Designing a minibinder for an archaeal UPF0310 protein

The target is ENG66_05495, a UPF0310 protein from Archaea. Its binding site spans helices, strands and loops, with a mix of charged, polar and nonpolar side chains.

Target sequence: MDYWLCVTNQDNWRVVVSRGIWGVSERFRRSIELVKPGDKLVFYLVQEKHEGELVPSRVVGVMSVVSEPFVDKRKIFKPAGSAGEEIFPYRVRVKKELIPKGWVEFKPLVDKLKFIKNKQYWTGALRRAMVKIPKEDYELLVQELKKVS

Starting binder, 73 residues: SKELRKLKKGFKKLVAEDDFSANELAFWLHIVFVENGYLDEFEEAVKKAKPKTAEDYMDVFDALMDRLIAENQ

Predicted complex (target, then binder):
Amino acid sequence: MDYWLCVTNQDNWRVVVSRGIWGVSERFRRSIELVKPGDKLVFYLVQEKHEGELVPSRVVGVMSVVSEPFVDKRKIFKPAGSAGEEIFPYRVRVKKELIPKGWVEFKPLVDKLKFIKNKQYWTGALRRAMVKIPKEDYELLVQELKKVS
Amino acid sequence: SKELRKLKKGFKKLVAEDDFSANELAFWLHIVFVENGYLDEFEEAVKKAKPKTAEDYMDVFDALMDRLIAENQ
């Protein structure tokens, strides 16, 4: 059983929750091809601006993987960052495991997370849409998510 | 500001320690600027410069960071 941190935004997190599907672009195909049924995906949302208010980078939930990786070119996601035609066609099906009513601010946890080697430049650990994390980090993030349930 | 100067130095040091592709830098720079509140500025800079190589992306980073540092003194 592997544990993954998945990087996305609020709009696409809504799609993951409503459709039960997580997807990545071609540049991250190799990461999602390693994903297996039973794996756990912890979702990180980038810092966003909502109605003029800054919403900090945050952890929002856990989904369980319930399928092998597959390809699907149907447009269900919104492009991340650059305007573009990103479909995120490399996908897995997921189901809800832990979706609290609140969210956990990410930056205060950086010093405690083992997968983040360079604490001063921690964004480097998030340079991929999916990054495998150790079980200890997964458990920490789950404990924090339970506090905002 | 002091945080932006440290960010510029630290990022360039990390890039120099490894061999990043243009695609990896594009994704990582997006995260860096979004997490520091400068997503719009980054997207505009990319649209204008149309970077293709890793070096092109580092030129975008350098120019944008210099502008932001000047604006936030």
């Amino acid at each position: 059983m592997d544990y993954w941190l998945c990087v996305t935004n609020q709009d696409n997190w809504r799609v993951v929750v409503s459709r039960g599907i997580w997807g990545v672009s071609e540049r991250f195909r190799r990461s999602i091809e390693l994903v297996k049924p039973g794996d756990k995906l912890v979702f990180y949302l980038v810092q966003e601006k909502h109605e003029g208010e800054l919403v900090p980078s945050r952890v929002v939930g856990v989904m369980s993987v319930v399928s092998e990786p597959f390809v699907d070119k149907r447009k269900i996601f919104k492009p991340a960052g650059s305007a573009g035609e990103e479909i995120f066609p490399y996908r897995v099906r997921v189901k809800k495991e832990l979706i609290p009513k609140g969210w956990v601010e990410f930056k205060p946890l950086v010093d405690k997370l083992k997968f983040i080697k360079n604490k001063q430049y921690w964004t480097g650990a998030l340079r991929r849409a999916m990054v495998k994390i150790p079980k200890e980090d997964y458990e920490l993030l789950v404990q924090e998510l339970k506090k905002v349930s | 500001s002091k945080e932006l100067r440290k960010l510029k130095k630290g990022f360039k040091k990390l890039v120099a320690e490894d061999d990043f592709s243009a695609n990896e830098l594009a994704f990582w720079l997006h995260i860096v600027f979004v997490e520091n509140g400068y997503l719009d500025e980054f997207e505009e800079a990319v649209k204008k410069a149309k970077p293709k190589t890793a070096e092109d992306y580092m030129d975008v980073f350098d120019a944008l960071m210099d502008r932001l540092i000047a604006e936030n003194q």

All structures and binding outcomes here are computed predictions, not laboratory measurements. Each step mutates the best design so far and is compared with it.

Problem 1. What follows from Phe27→Val, Val34→Ile and Glu35→Pro in the binder's second helix?

Solution. Computed binding goes down sharply, and no reliable pose emerges. Phe27 lay against target Phe28, Arg127, Arg128 and Ala129, Val34 against target Val46, and Glu35 hydrogen-bonded to target Tyr44, Gln47 and Ser57. Proline cannot replace those bonds and may distort the helix, though no mutation is tested alone.

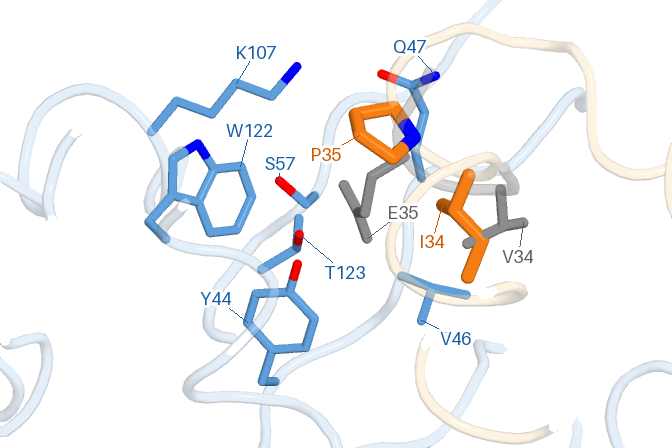
Glu35→Pro and Val34→Ile on the earlier pose near target Tyr44, Gln47 and Ser57, with old side chains gray, new ones orange and target residues blue. Throughout, dashed lines are the polar contacts of just the one model drawn; the text follows the consensus of the predictions, so the two can differ.

Problem 2. How does Glu24→Phe, in helix 2, fare?

Solution. It is predicted to bind far worse. Glu24 formed a salt bridge with target Arg128, whereas the variant cannot be placed with confidence. An acid probably suits this arginine-rich patch better than a bulky, uncharged ring.

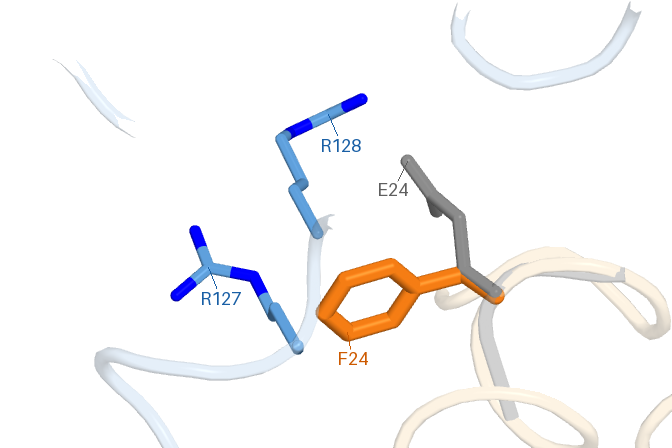
Glu24→Phe on the earlier pose, beside target Arg127 and Arg128.

Problem 3. What do Trp28→Tyr and Val34→Thr do in helix 2?

Solution. Computed binding goes far down, leaving the pose uncertain. Trp28 touched target Thr123, Gly124 and Arg127 and hydrogen-bonded to the Thr123 backbone. Tyrosine repositions the polar group, while threonine brings a hydroxyl toward nonpolar target Val46. Either could be responsible.

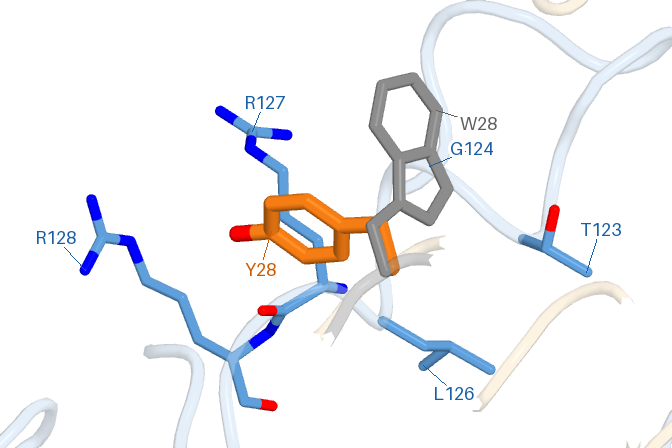
Trp28→Tyr on the earlier pose, near target Thr123, Gly124 and Arg127.

Problem 4. What about Phe11→Met and Leu14→Ala in helix 1?

Solution. Computed binding is essentially unchanged, and the mutations are not kept. Leu14 rested on target Tyr121 and Phe11 grazed it, but neither replacement makes a lasting contact. Binder Glu35 loses its bond to target Tyr44, while a new salt bridge from binder Asp18 to target Arg127 may compensate.

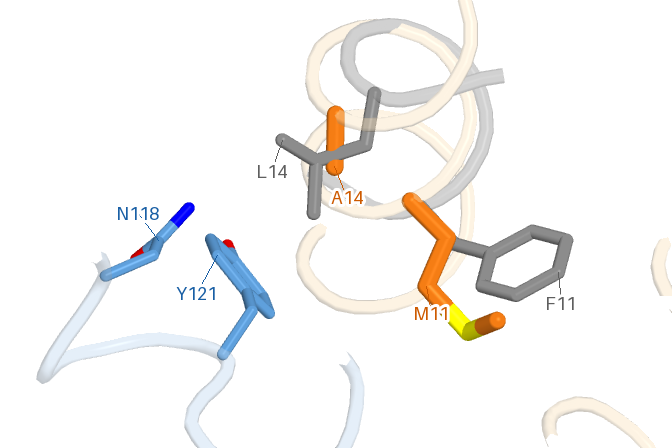
Leu14→Ala and Phe11→Met near target Asn118 and Tyr121.

Problem 5. What happens with Phe27→Tyr in helix 2 and Gly37→Ile in the following loop?

Solution. The variant is predicted to bind much worse and has no dependable pose. A hydroxyl may fit poorly where Phe27 met target Phe28 and Arg127. Alternatively, the loop may need the flexibility of Gly37, which only brushed target Gln47.

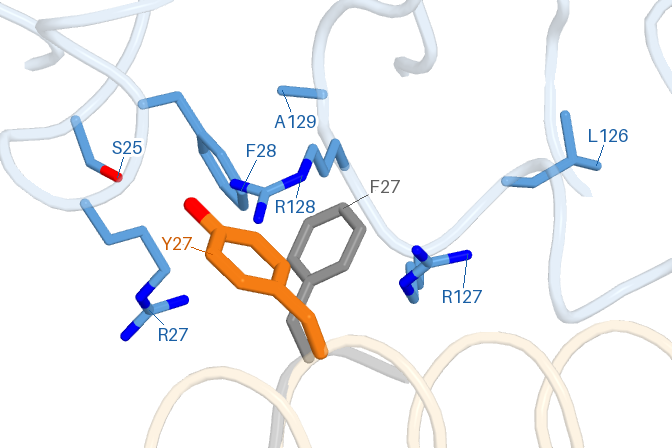
Phe27→Tyr on the earlier pose, near target Phe28, Arg127 and Arg128.

Problem 6. How do Lys6→Val in helix 1 and Ile31→Phe and Glu35→Trp in helix 2 affect the design?

Solution. Computed binding goes down steeply, with no trustworthy pose. Lys6 had a backbone hydrogen bond to target Tyr121, and Ile31 and Glu35 both lay against target Thr123. Two large rings may crowd that spot, and tryptophan cannot reproduce glutamate's hydrogen bonds.

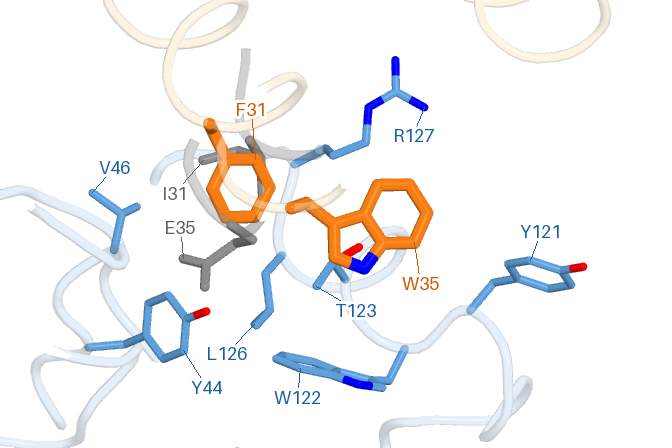
Glu35→Trp and Ile31→Phe near target Tyr44, Trp122 and Thr123.

Problem 7. What results from Phe20→His in the first loop, with Asn23→Phe and Glu35→Thr in helix 2?

Solution. This design is predicted to bind far worse, and its placement is unresolved. Phe20 leaned on target Arg127, while Asn23 scarcely reached target Arg27. Threonine is probably too short for Glu35's hydrogen bonds, although its effect is not isolated.

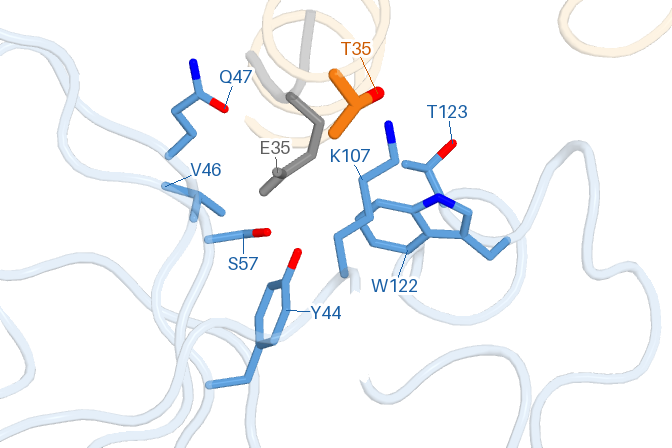
Glu35→Thr near target Tyr44, Gln47 and Ser57.

Problem 8. What follows from Lys6→Met, Gly10→Tyr and Leu14→Asp in helix 1?

Solution. Computed binding goes up, and all three are kept. Tyr10 rests on target Tyr121, which glycine hardly reached. Asp14 retains leucine's contact with that ring, hydrogen-bonds to it and touches target Arg127. Met6 meets target Gln120, replacing the backbone bond to Tyr121.

The pose shifts, so binder Asp18 pairs with target Arg27 while binder Glu24 loses its bridge to target Arg128. Fuller enclosure of target Tyr121 plausibly helps, but the credit belongs to the set.

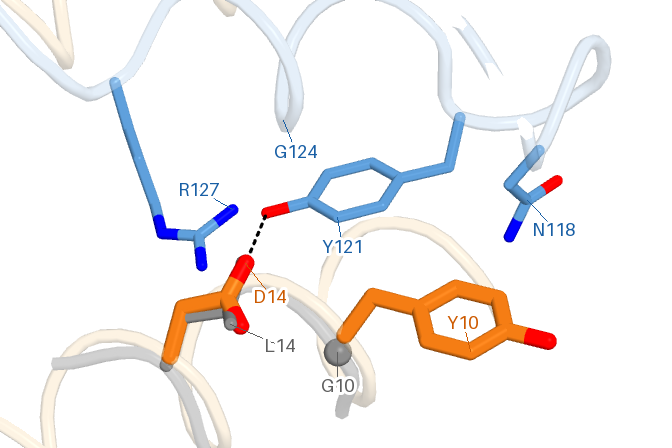
Leu14→Asp and Gly10→Tyr near target Tyr121 and Arg127, with the old binder overlaid on the new pose.

Problem 9. How does Trp28→Phe, in helix 2, fare?

Solution. It is predicted to bind far better and is carried forward. The new ring gives up the hydrogen bond to target Thr123, stays against Arg127 and gains contact with Gly124. Binder Asn23 also reaches target Gly81. A compact, wholly nonpolar ring apparently fits beside the target's glycine well enough to outweigh the lost bond.

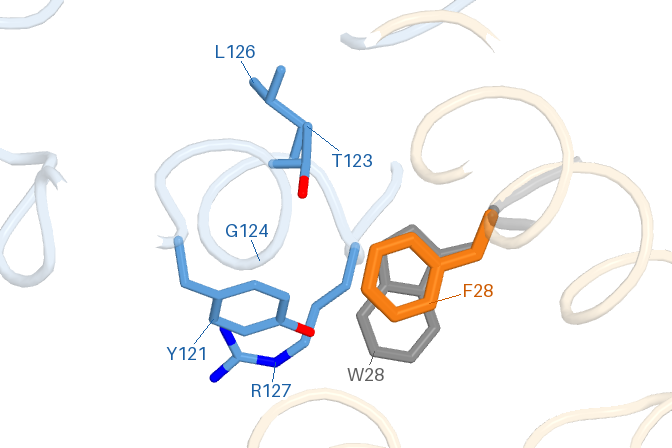
Trp28→Phe near target Thr123, Gly124 and Arg127.

Problem 10. What do Ser21→Asp in the first loop and Leu29→Met in helix 2 do?

Solution. Computed binding goes up, so both stay. Neither position touches the target consistently before or after, and binder Asn23 loses target Gly81. The contacts do not explain this gain.

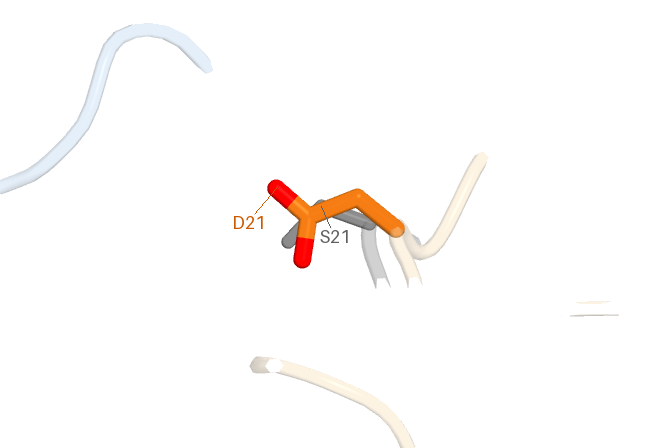
Ser21→Asp, with no target residue close enough to draw.

Problem 11. What about Asp40→Tyr in helix 3?

Solution. The variant is predicted to bind much worse, with no convincing pose. Asp40 formed a salt bridge with target Lys49, which neutral tyrosine cannot do. This single mutation suggests that the charge pair matters.

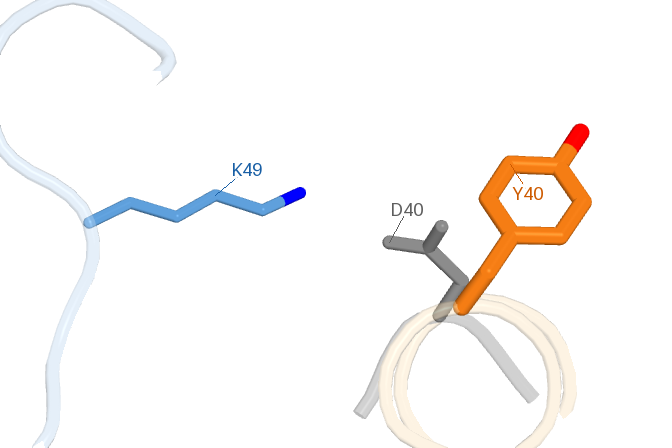
Asp40→Tyr on the earlier pose, beside target Lys49.

Problem 12. What happens when Met6→Lys, Tyr10→Gly and Met29→Leu restore starting residues in helices 1 and 2?

Solution. Computed binding goes down by a large margin. Lys6 hydrogen-bonds to target Gln120, which Met6 by now only grazed, and position 29 still has no lasting contact. Gly10 nearly loses target Tyr121, the pose shifts, and binder Asp18 separates from target Arg27. The missing ring is a plausible cause.

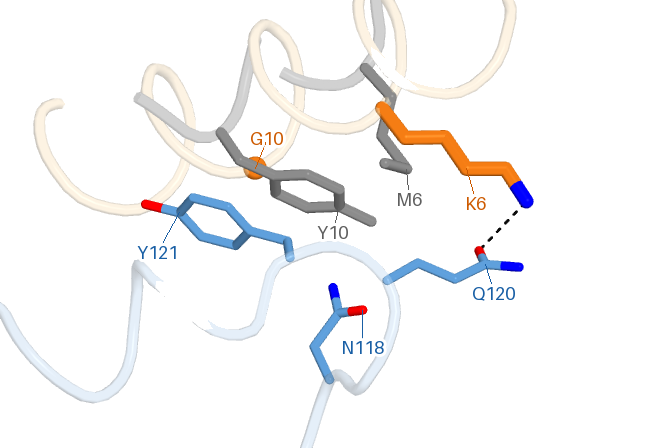
Tyr10→Gly and Met6→Lys near target Gln120 and Tyr121.

Problem 13. What results from Tyr10→Gly in helix 1 with Glu24→Asp in helix 2?

Solution. This pair is predicted to bind far worse. Binder positions 7, 10 and 14 lose their packing against target Tyr121. Glu24 had a hydrogen bond to target Ser25 and a salt bridge with Arg27, whereas the shorter aspartate only skims target Arg27 and Arg128. Reach may matter as well as charge, although the two mutations cannot be separated.

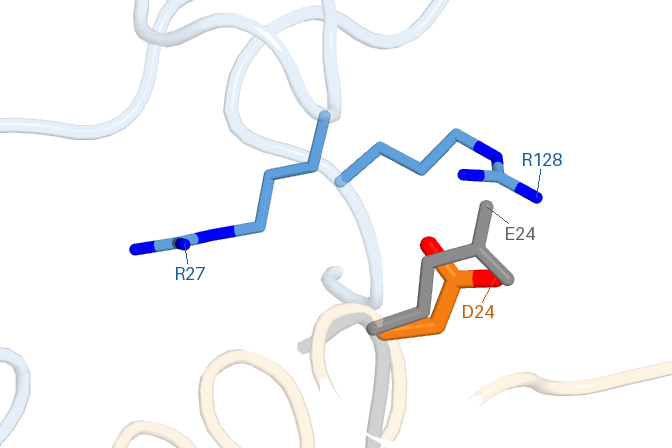
Glu24→Asp near target Arg27 and Arg128, with the old binder overlaid on the new pose.

Problem 14. How do Asp14→Ser in helix 1 and Asn23→Tyr and Phe28→Asp in helix 2 affect the design?

Solution. Computed binding goes down greatly. Ser14 hydrogen-bonds to target Arg127 instead of Tyr121. Tyr23 still touches target Ala83 and Glu86 but lacks asparagine's bond to the Ala83 backbone. In a shifted pose, Asp28 forms salt bridges with target Arg27 and Arg127 but leaves Gly124, and binder Asp18 loses its own bridges. The new charge pairs seemingly cannot offset these losses.

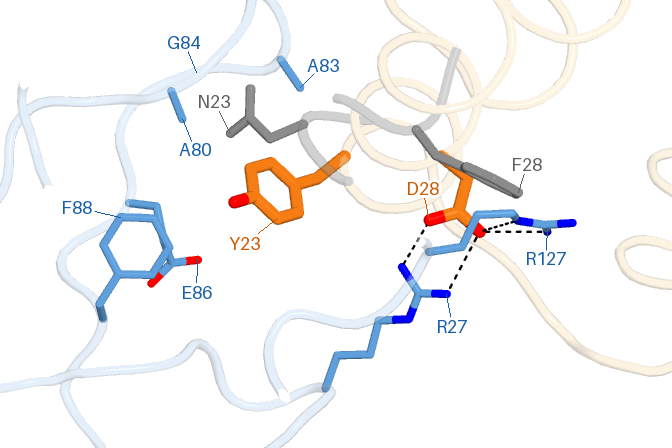
Asn23→Tyr and Phe28→Asp near target Arg27, Ala83, Glu86 and Arg127.

Problem 15. What follows from Asp18→Asn in the first loop, with Glu24→Ala and Ile31→Val in helix 2?

Solution. The design is predicted to bind much worse and finds no reliable pose. Both acids paired with target Arg27, and Asp18 also with Arg128. Ile31 lay against target Val46 and Thr123. Lost charge, reduced packing or both could explain the drop.

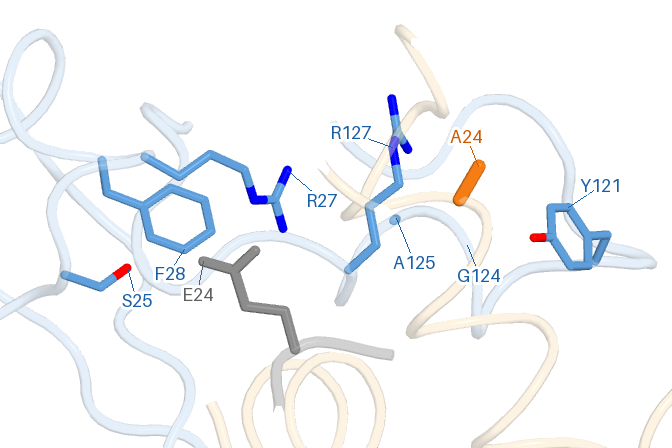
Glu24→Ala on the earlier pose, near target Ser25 and Arg27.

Problem 16. What do Asp14→Ile in helix 1 and Phe20→Gln in the first loop do?

Solution. Computed binding goes far down. Ile14 keeps contact with target Arg127 but loses Tyr121. Gln20 hardly reaches target Arg127, whereas Phe20 lay against both it and Arg27. These losses appear to outweigh a new salt bridge from binder Asp18 to target Arg127.

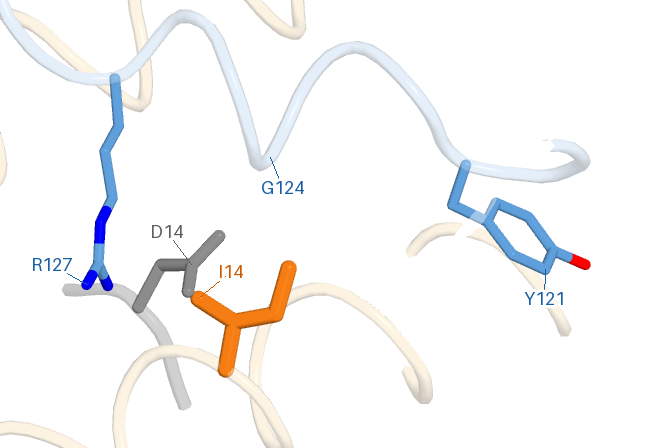
Asp14→Ile near target Tyr121, Gly124 and Arg127.

The best design overall comes from step 10 and is predicted to bind far better than the start. It carries Lys6→Met, Gly10→Tyr, Leu14→Asp, Ser21→Asp, Trp28→Phe and Leu29→Met.

Final binder: SKELRMLKKYFKKDVAEDDFDANELAFFMHIVFVENGYLDEFEEAVKKAKPKTAEDYMDVFDALMDRLIAENQ

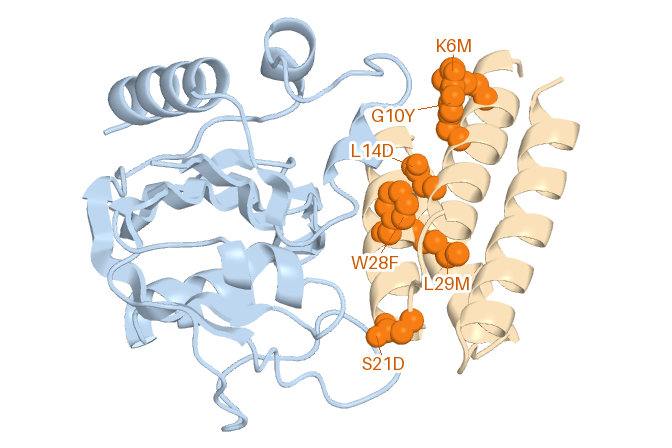
The final complex, with the target pale blue, the binder pale orange and side chains that differ from the start as orange spheres.

The predictions favor a nonpolar face on binder helix 2: Phe27 against target Val7, Thr8, Val46 and Ala80, Ile31 against target Val46 and Thr123, and Val34 against target Gln47 and Leu54. The clearest preference is for phenylalanine over tryptophan at binder position 28, beside target Gly124 and Arg127. In helix 1, they favor surrounding target Tyr121 with Leu7, the Tyr10 ring and a hydrogen bond from Asp14.

Around this core, they favor well-placed acids: Asp18 for target Arg27 and Arg128, Glu24 for target Ser25 and Arg27, Glu35 for target Gln47 and Ser57, and Asp40 and Glu43 for target Lys49. They argue against aromatic replacements for binder Glu24 and Asp40. Less certainly, since those mutations come in groups, they also disfavor shortening Glu24, replacing Glu35 or removing the binder's rings at positions 10, 20, 27 and 28.